# Nanobody substitutions at the interface with DtcB

The nanobody covered a patch of strands, loops and a helix edge on DtcB, a Detocs response regulatory protein from Enterobacterales. All structures and outcomes were computed predictions, untested by experiment.

Target sequence: MKILIADDNIQKQRVLRTCIEENFGSSDITQTFSFTTTIKALTSSVKFDIILLDMTMPNYDSKEPMNNDGKMRTLAGQDVITKMAYRGITTPTIIVTQFEVFGRHSSLKPISEIAQELIASYPNIVKGYVLFDLQSELWKTDLIKKITEL

Starting nanobody: EVQLVESGGGLVQAGDSLRLSCTASGRISGNYAMAWFRQAPGKEREFVSVIYWRTGSTDYADSVRGRFSISADSAKNTVYLQMNSLKPEDTAVYYCAVLPFNTSPSGFIRVSKAHWGQGTQVTVSS

Numbering is sequential along each chain, not by an antibody scheme, and residues belong to the binder unless labelled as the target's. Initially, CDR3 paired with the backbone of target E100, V101 and G103, while CDR2 and the framework covered target S106, L108 and P110.

## 1. K113P

CDR3 residue K113, which grazed target E100, became proline. Predicted binding dropped sharply. No reliable pose emerged, possibly because proline constrained the backbone near the paired strand.

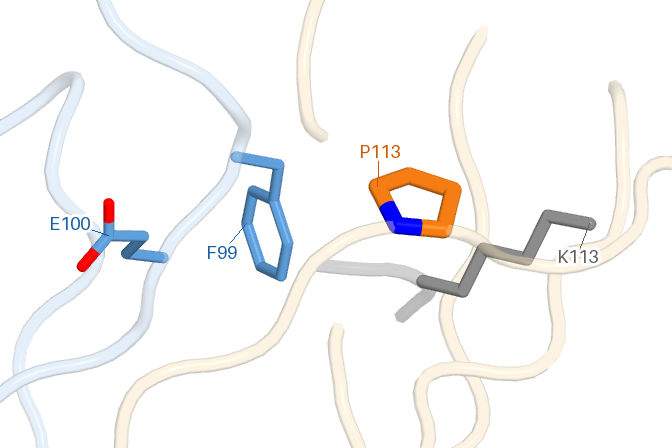
K113P beside target F99 and E100, with the old side chain gray, the new one orange and target residues blue. Each close-up shows one of several predicted models, with close polar atoms joined by dashes; the text goes by what most predictions agree on, which may be fewer bonds.

## 2. R110L

Leucine replaced R110 in CDR3, which hydrogen-bonded to target T56 and lay against target F99 and F102. Modelled binding improved, and this became the working design. Leucine kept only the aromatic contacts, suggesting that nonpolar packing mattered more here than the hydrogen bond.

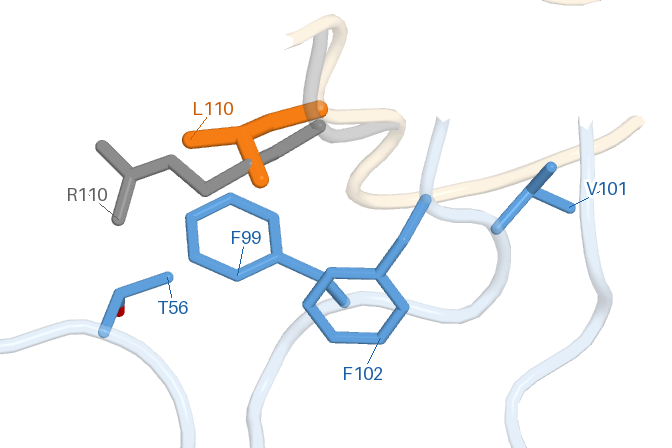
R110L with target T56, F99 and F102.

## 3. G107A

Alanine replaced G107, a CDR3 residue with no persistent target contact. With this substitution, the target was predicted to be held far more weakly. The binder could not be placed reliably, perhaps because the loop needed a conformation that favors glycine.

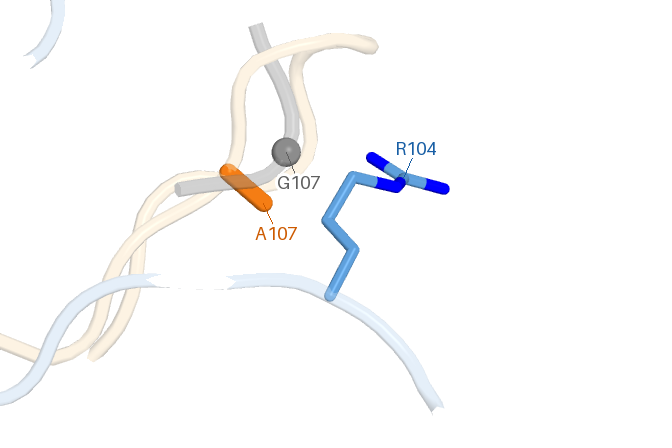
G107A beside target R104.

## 4. P105S+S112R

In CDR3, P105 had no stable contact, and S112 brushed target Q98, F99 and E100. Predicted binding rose, and both substitutions were carried forward. R112 hydrogen-bonded to target Q98 and packed against it and target F99, while S105 remained unengaged. Either arginine's reach or a loop freed from proline could have helped.

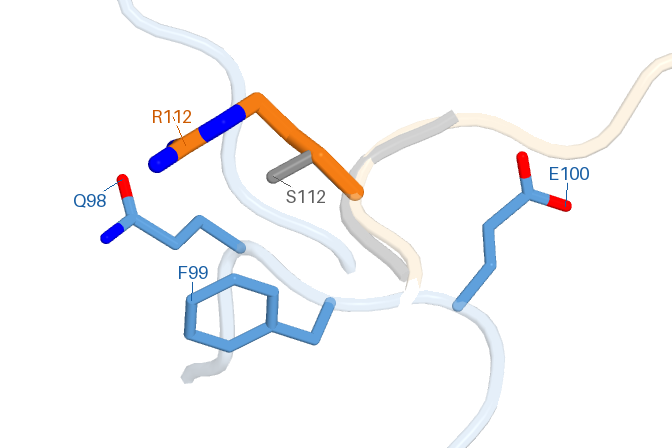
S112R with target Q98, F99 and E100.

## 5. I109L+A114L

In CDR3, I109 paired with the backbone of target G103 and touched target L108, while the A114 backbone hydrogen-bonded to target E100. Modelled binding was severely impaired, with no dependable pose. Either leucine may have disturbed this backbone-bonded segment.

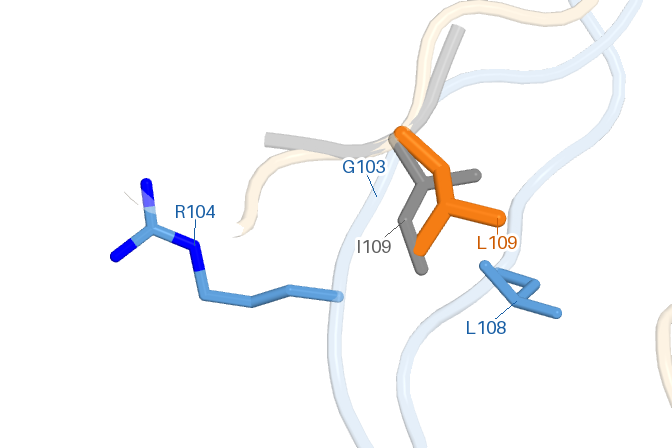
I109L with target G103, R104 and L108.

## 6. F108D+L110W

CDR3 residue F108 lay against target L75, F102, G103 and R104, and L110 against target F99 and F102. This variant was predicted to hold the target more weakly. D108 formed a hydrogen bond to target T74 and a salt bridge to target R104, W110 touched only target F99, and F37 reached target V101. The gains apparently did not offset the lost nonpolar packing, though neither substitution was isolated.

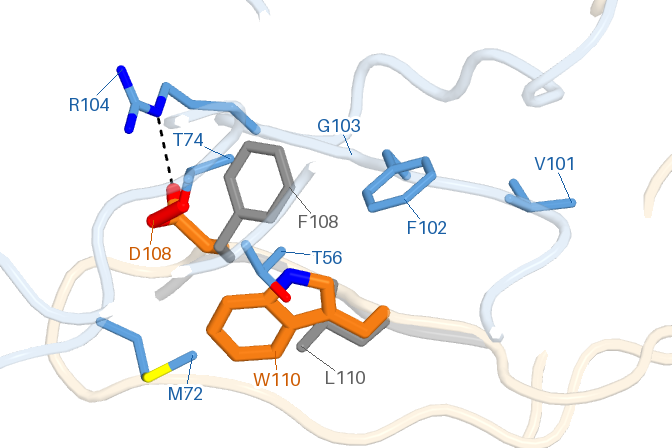
F108D+L110W with target T74, F102 and R104.

## 7. F108L

Leucine replaced the F108 ring that spanned target L75, F102, G103 and R104. Computed binding rose, giving a new working design. Leucine touched only target G103, but binder S105 and S106 gained hydrogen bonds to the backbone of target M72. The smaller side chain may have let CDR3 settle against that loop.

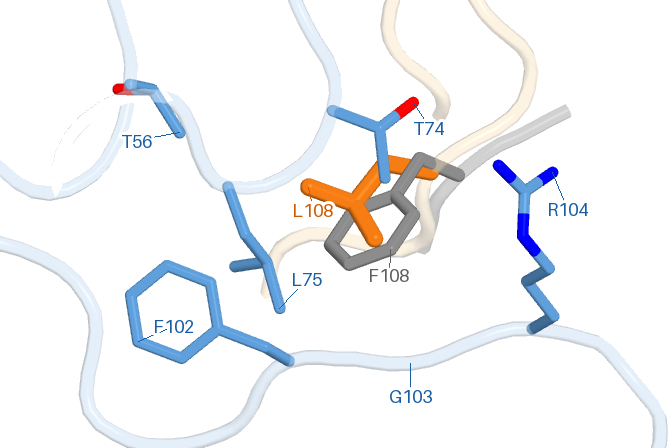
F108L with target L75, F102, G103 and R104.

## 8. V50E

Glutamate replaced V50 in CDR2, which rested on target L108. Predicted binding was greatly impaired. E50 touched target S106 and L108, while I109 lost its contact with the latter. Burying a charge beside leucine was probably costly.

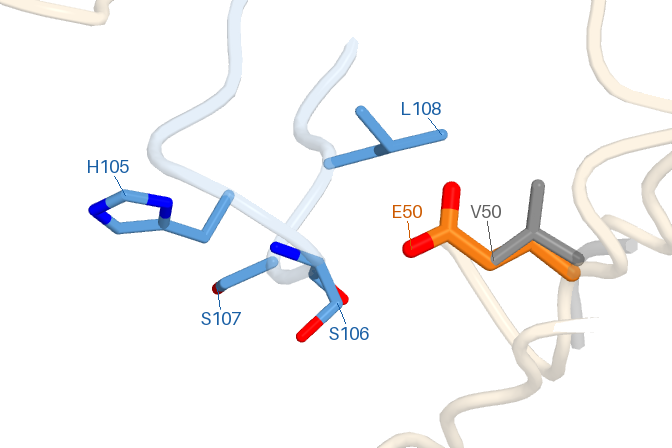
V50E with target S106 and L108.

## 9. L99I+I109L

In CDR3, L99 grazed target V101 and L108, while I109 packed against target G103, R104 and L108. The variant was expected to hold the target much more weakly. I99 grazed only target L108, and L109 kept its backbone bond but lost target R104. D59 and E44 also lost contacts. Altered side-chain branching at either position may have shifted the binder.

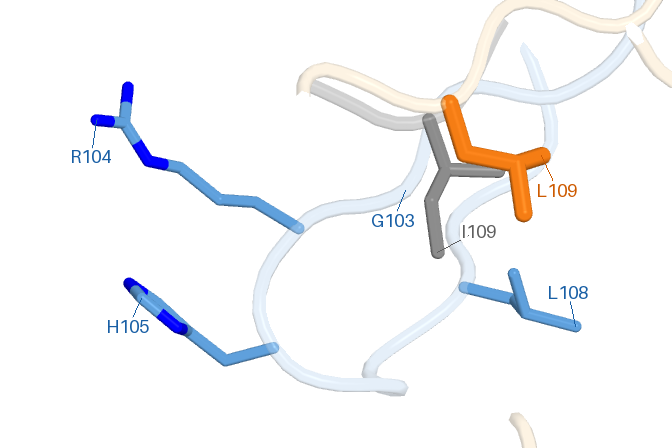
I109L with target G103, R104 and L108.

## 10. Y52V+L110H

Y52 in CDR2 lightly touched target R104, H105 and L108, and L110 lay against target F99 and F102. Predicted binding fell steeply, and no reliable pose was found. Polar histidine may have suited the aromatic patch poorly, but removing the tyrosine could also have contributed.

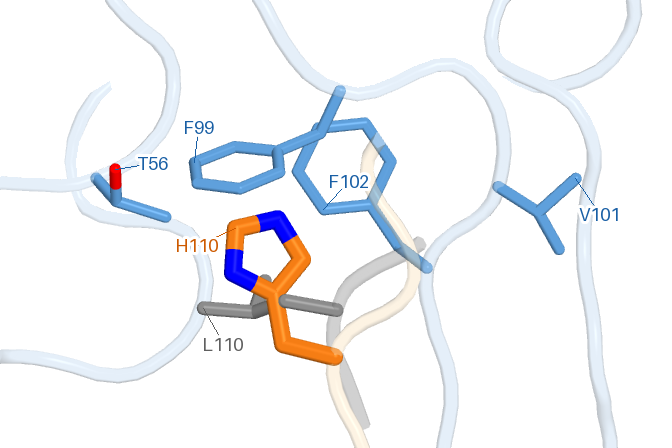
L110H, superimposed on the earlier design's pose, with target F99 and F102.

## 11. Y52R

Arginine replaced Y52, which skimmed target R104, H105 and L108. Modelled binding was impaired. R52 made no lasting contact, and D59 lost its packing against target H105 and its bond to the target S106 backbone. Repulsion from target R104 was one possible cause.

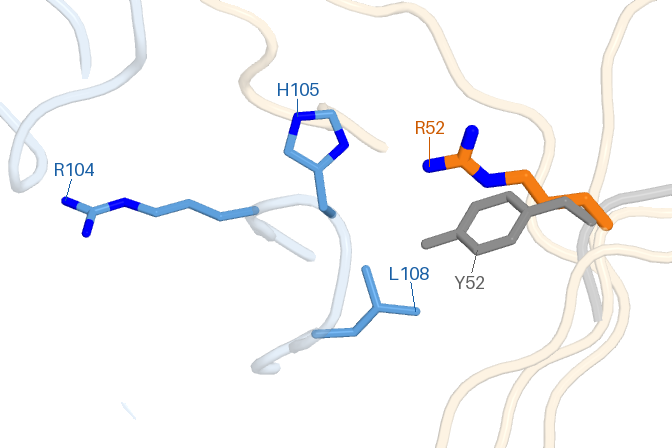
Y52R with target R104, H105 and L108.

## 12. L108Y

Tyrosine replaced binder L108, which touched target G103. The predicted hold on the target weakened. The ring reached target T74, L75, F102, G103 and R104, but binder S106 lost its bond to target M72, and D59 and I109 lost packing. The added bulk seemed to displace other contacts.

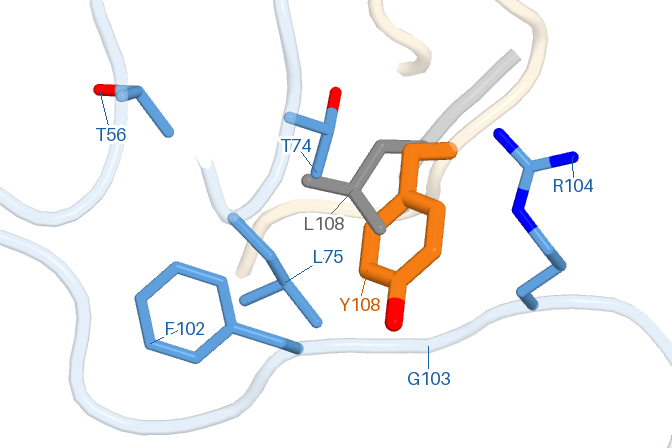
L108Y with target T74, L75, F102, G103 and R104.

## 13. V50H

V50, seated on target L108, became histidine. Computed binding dropped. H50 also reached target S106, but D59 lost target H105 and its bond to the target S106 backbone, and E44 lost target E113. The larger, polar ring probably crowded the site.

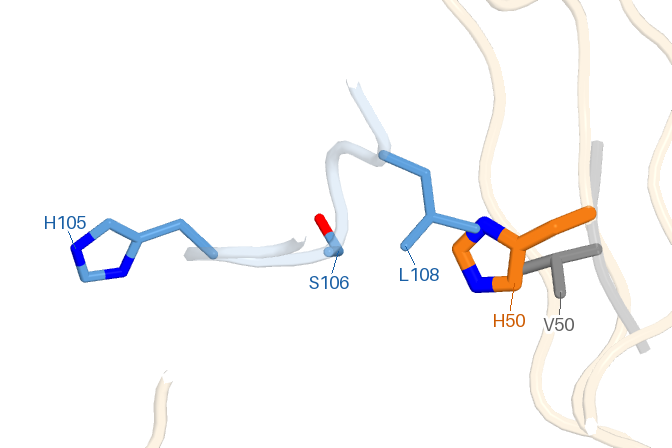
V50H with target H105, S106 and L108.

## 14. V111G

Glycine replaced V111 in CDR3, which paired with the backbone of target E100 and V101 and packed against the latter. Predicted binding was strongly impaired. The pairing survived, but the packing vanished, as did the serine bonds to target M72. Although L99 now met target V101, the valine was apparently needed to steady the strand.

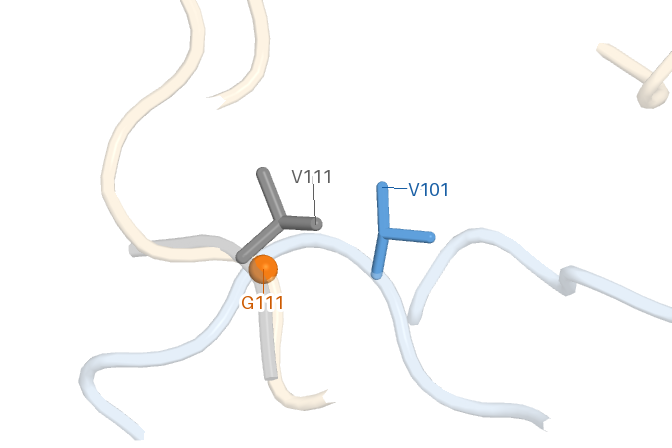
V111G beside target V101.

## 15. G107S+L110R

G107 brushed target G103 and R104, and L110 rested on target F99 and F102. With both substitutions, the modelled hold was far weaker. S107 hydrogen-bonded to target R104 and R110 to target T56, but the bonds to target M72 and the D59 contact with target H105 disappeared. Either substitution may have repositioned the loop.

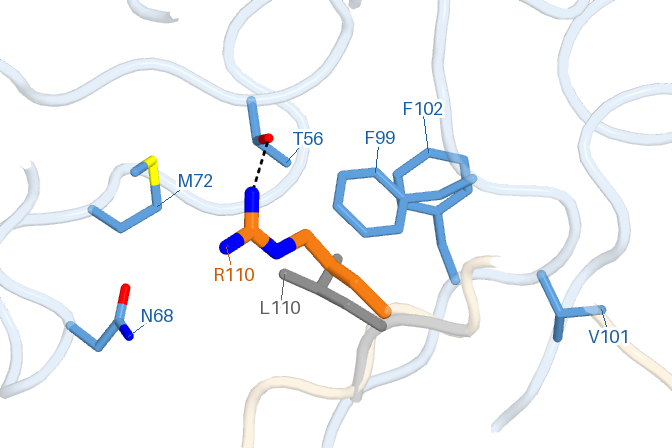
L110R with target T56, M72, F99 and F102.

## 16. L110K+R112S

L110 contacted target F99 and F102, while R112 engaged target Q98 and F99. Predicted binding dropped sharply. K110 retained both aromatic contacts, but S112 kept only target F99. The bonds to target M72 and the E44 contact with target E113 were also lost. Charge on the aromatic patch, the loss of target Q98, or both may have been responsible.

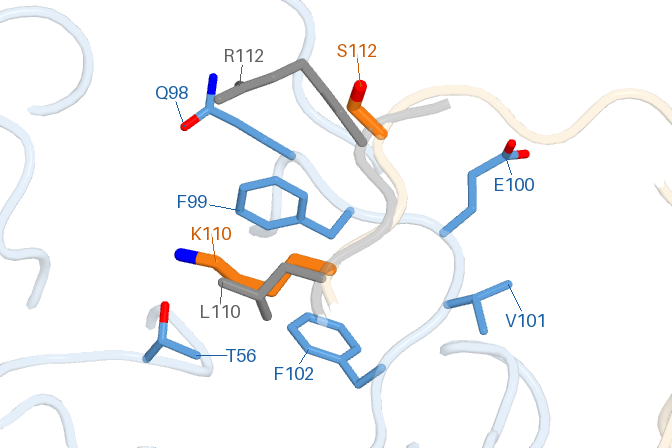
L110K+R112S with target Q98, F99 and F102.

## 17. Y52S+G107Y

Y52 grazed target R104, H105 and L108, and G107 grazed target G103 and R104. Modelled binding was severely impaired, leaving no trustworthy pose. This was consistent with a need for glycine at 107, although Y52S may have contributed.

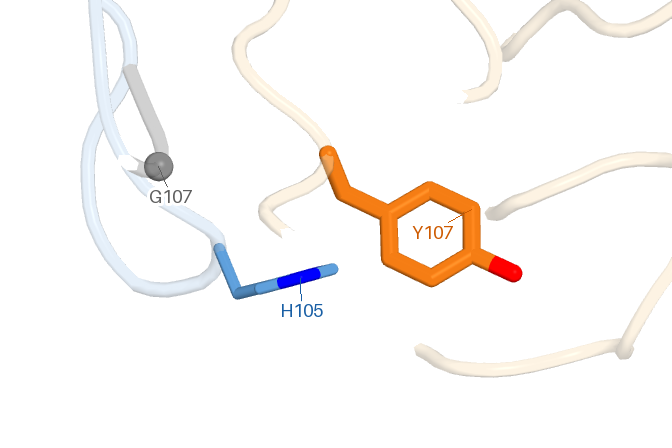
G107Y, superimposed on the earlier design's pose, with target H105.

## Final design and interface preferences

The best design was variant 7, carrying P105S+F108L+R110L+S112R. It had a confidently modelled interface and was predicted to bind far better than the start.

Final nanobody: EVQLVESGGGLVQAGDSLRLSCTASGRISGNYAMAWFRQAPGKEREFVSVIYWRTGSTDYADSVRGRFSISADSAKNTVYLQMNSLKPEDTAVYYCAVLPFNTSSSGLILVRKAHWGQGTQVTVSS

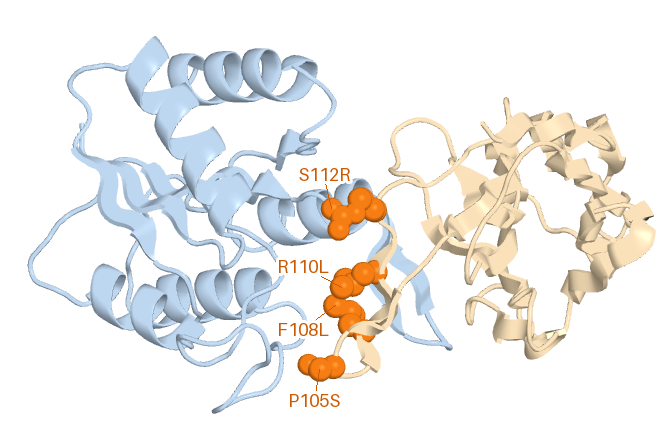
The final complex, with the target pale blue, the binder pale orange and side chains differing from the start as orange spheres.

The predictions favored a CDR3 strand paired with the target backbone through I109 and V111, both β-branched, although I109 was never changed alone. They preferred leucine at 110 against target F99 and F102, and leucine at 108, which accompanied bonds from S105 and S106 to target M72. R112 reached target Q98, but its benefit was seen only together with S105. Outside CDR3, F47 and a small, nonpolar V50 covered target L108, F37 covered target P110, and D59 engaged target H105 and S106, with tyrosine favored at 52.

The predictions disfavored replacing G107, removing the V111 side chain, proline at 113, aromatic bulk at 108, positive charge at 110, and larger polar or charged residues at 50. They also disfavored new contacts gained at the expense of those with target M72, H105 and L108.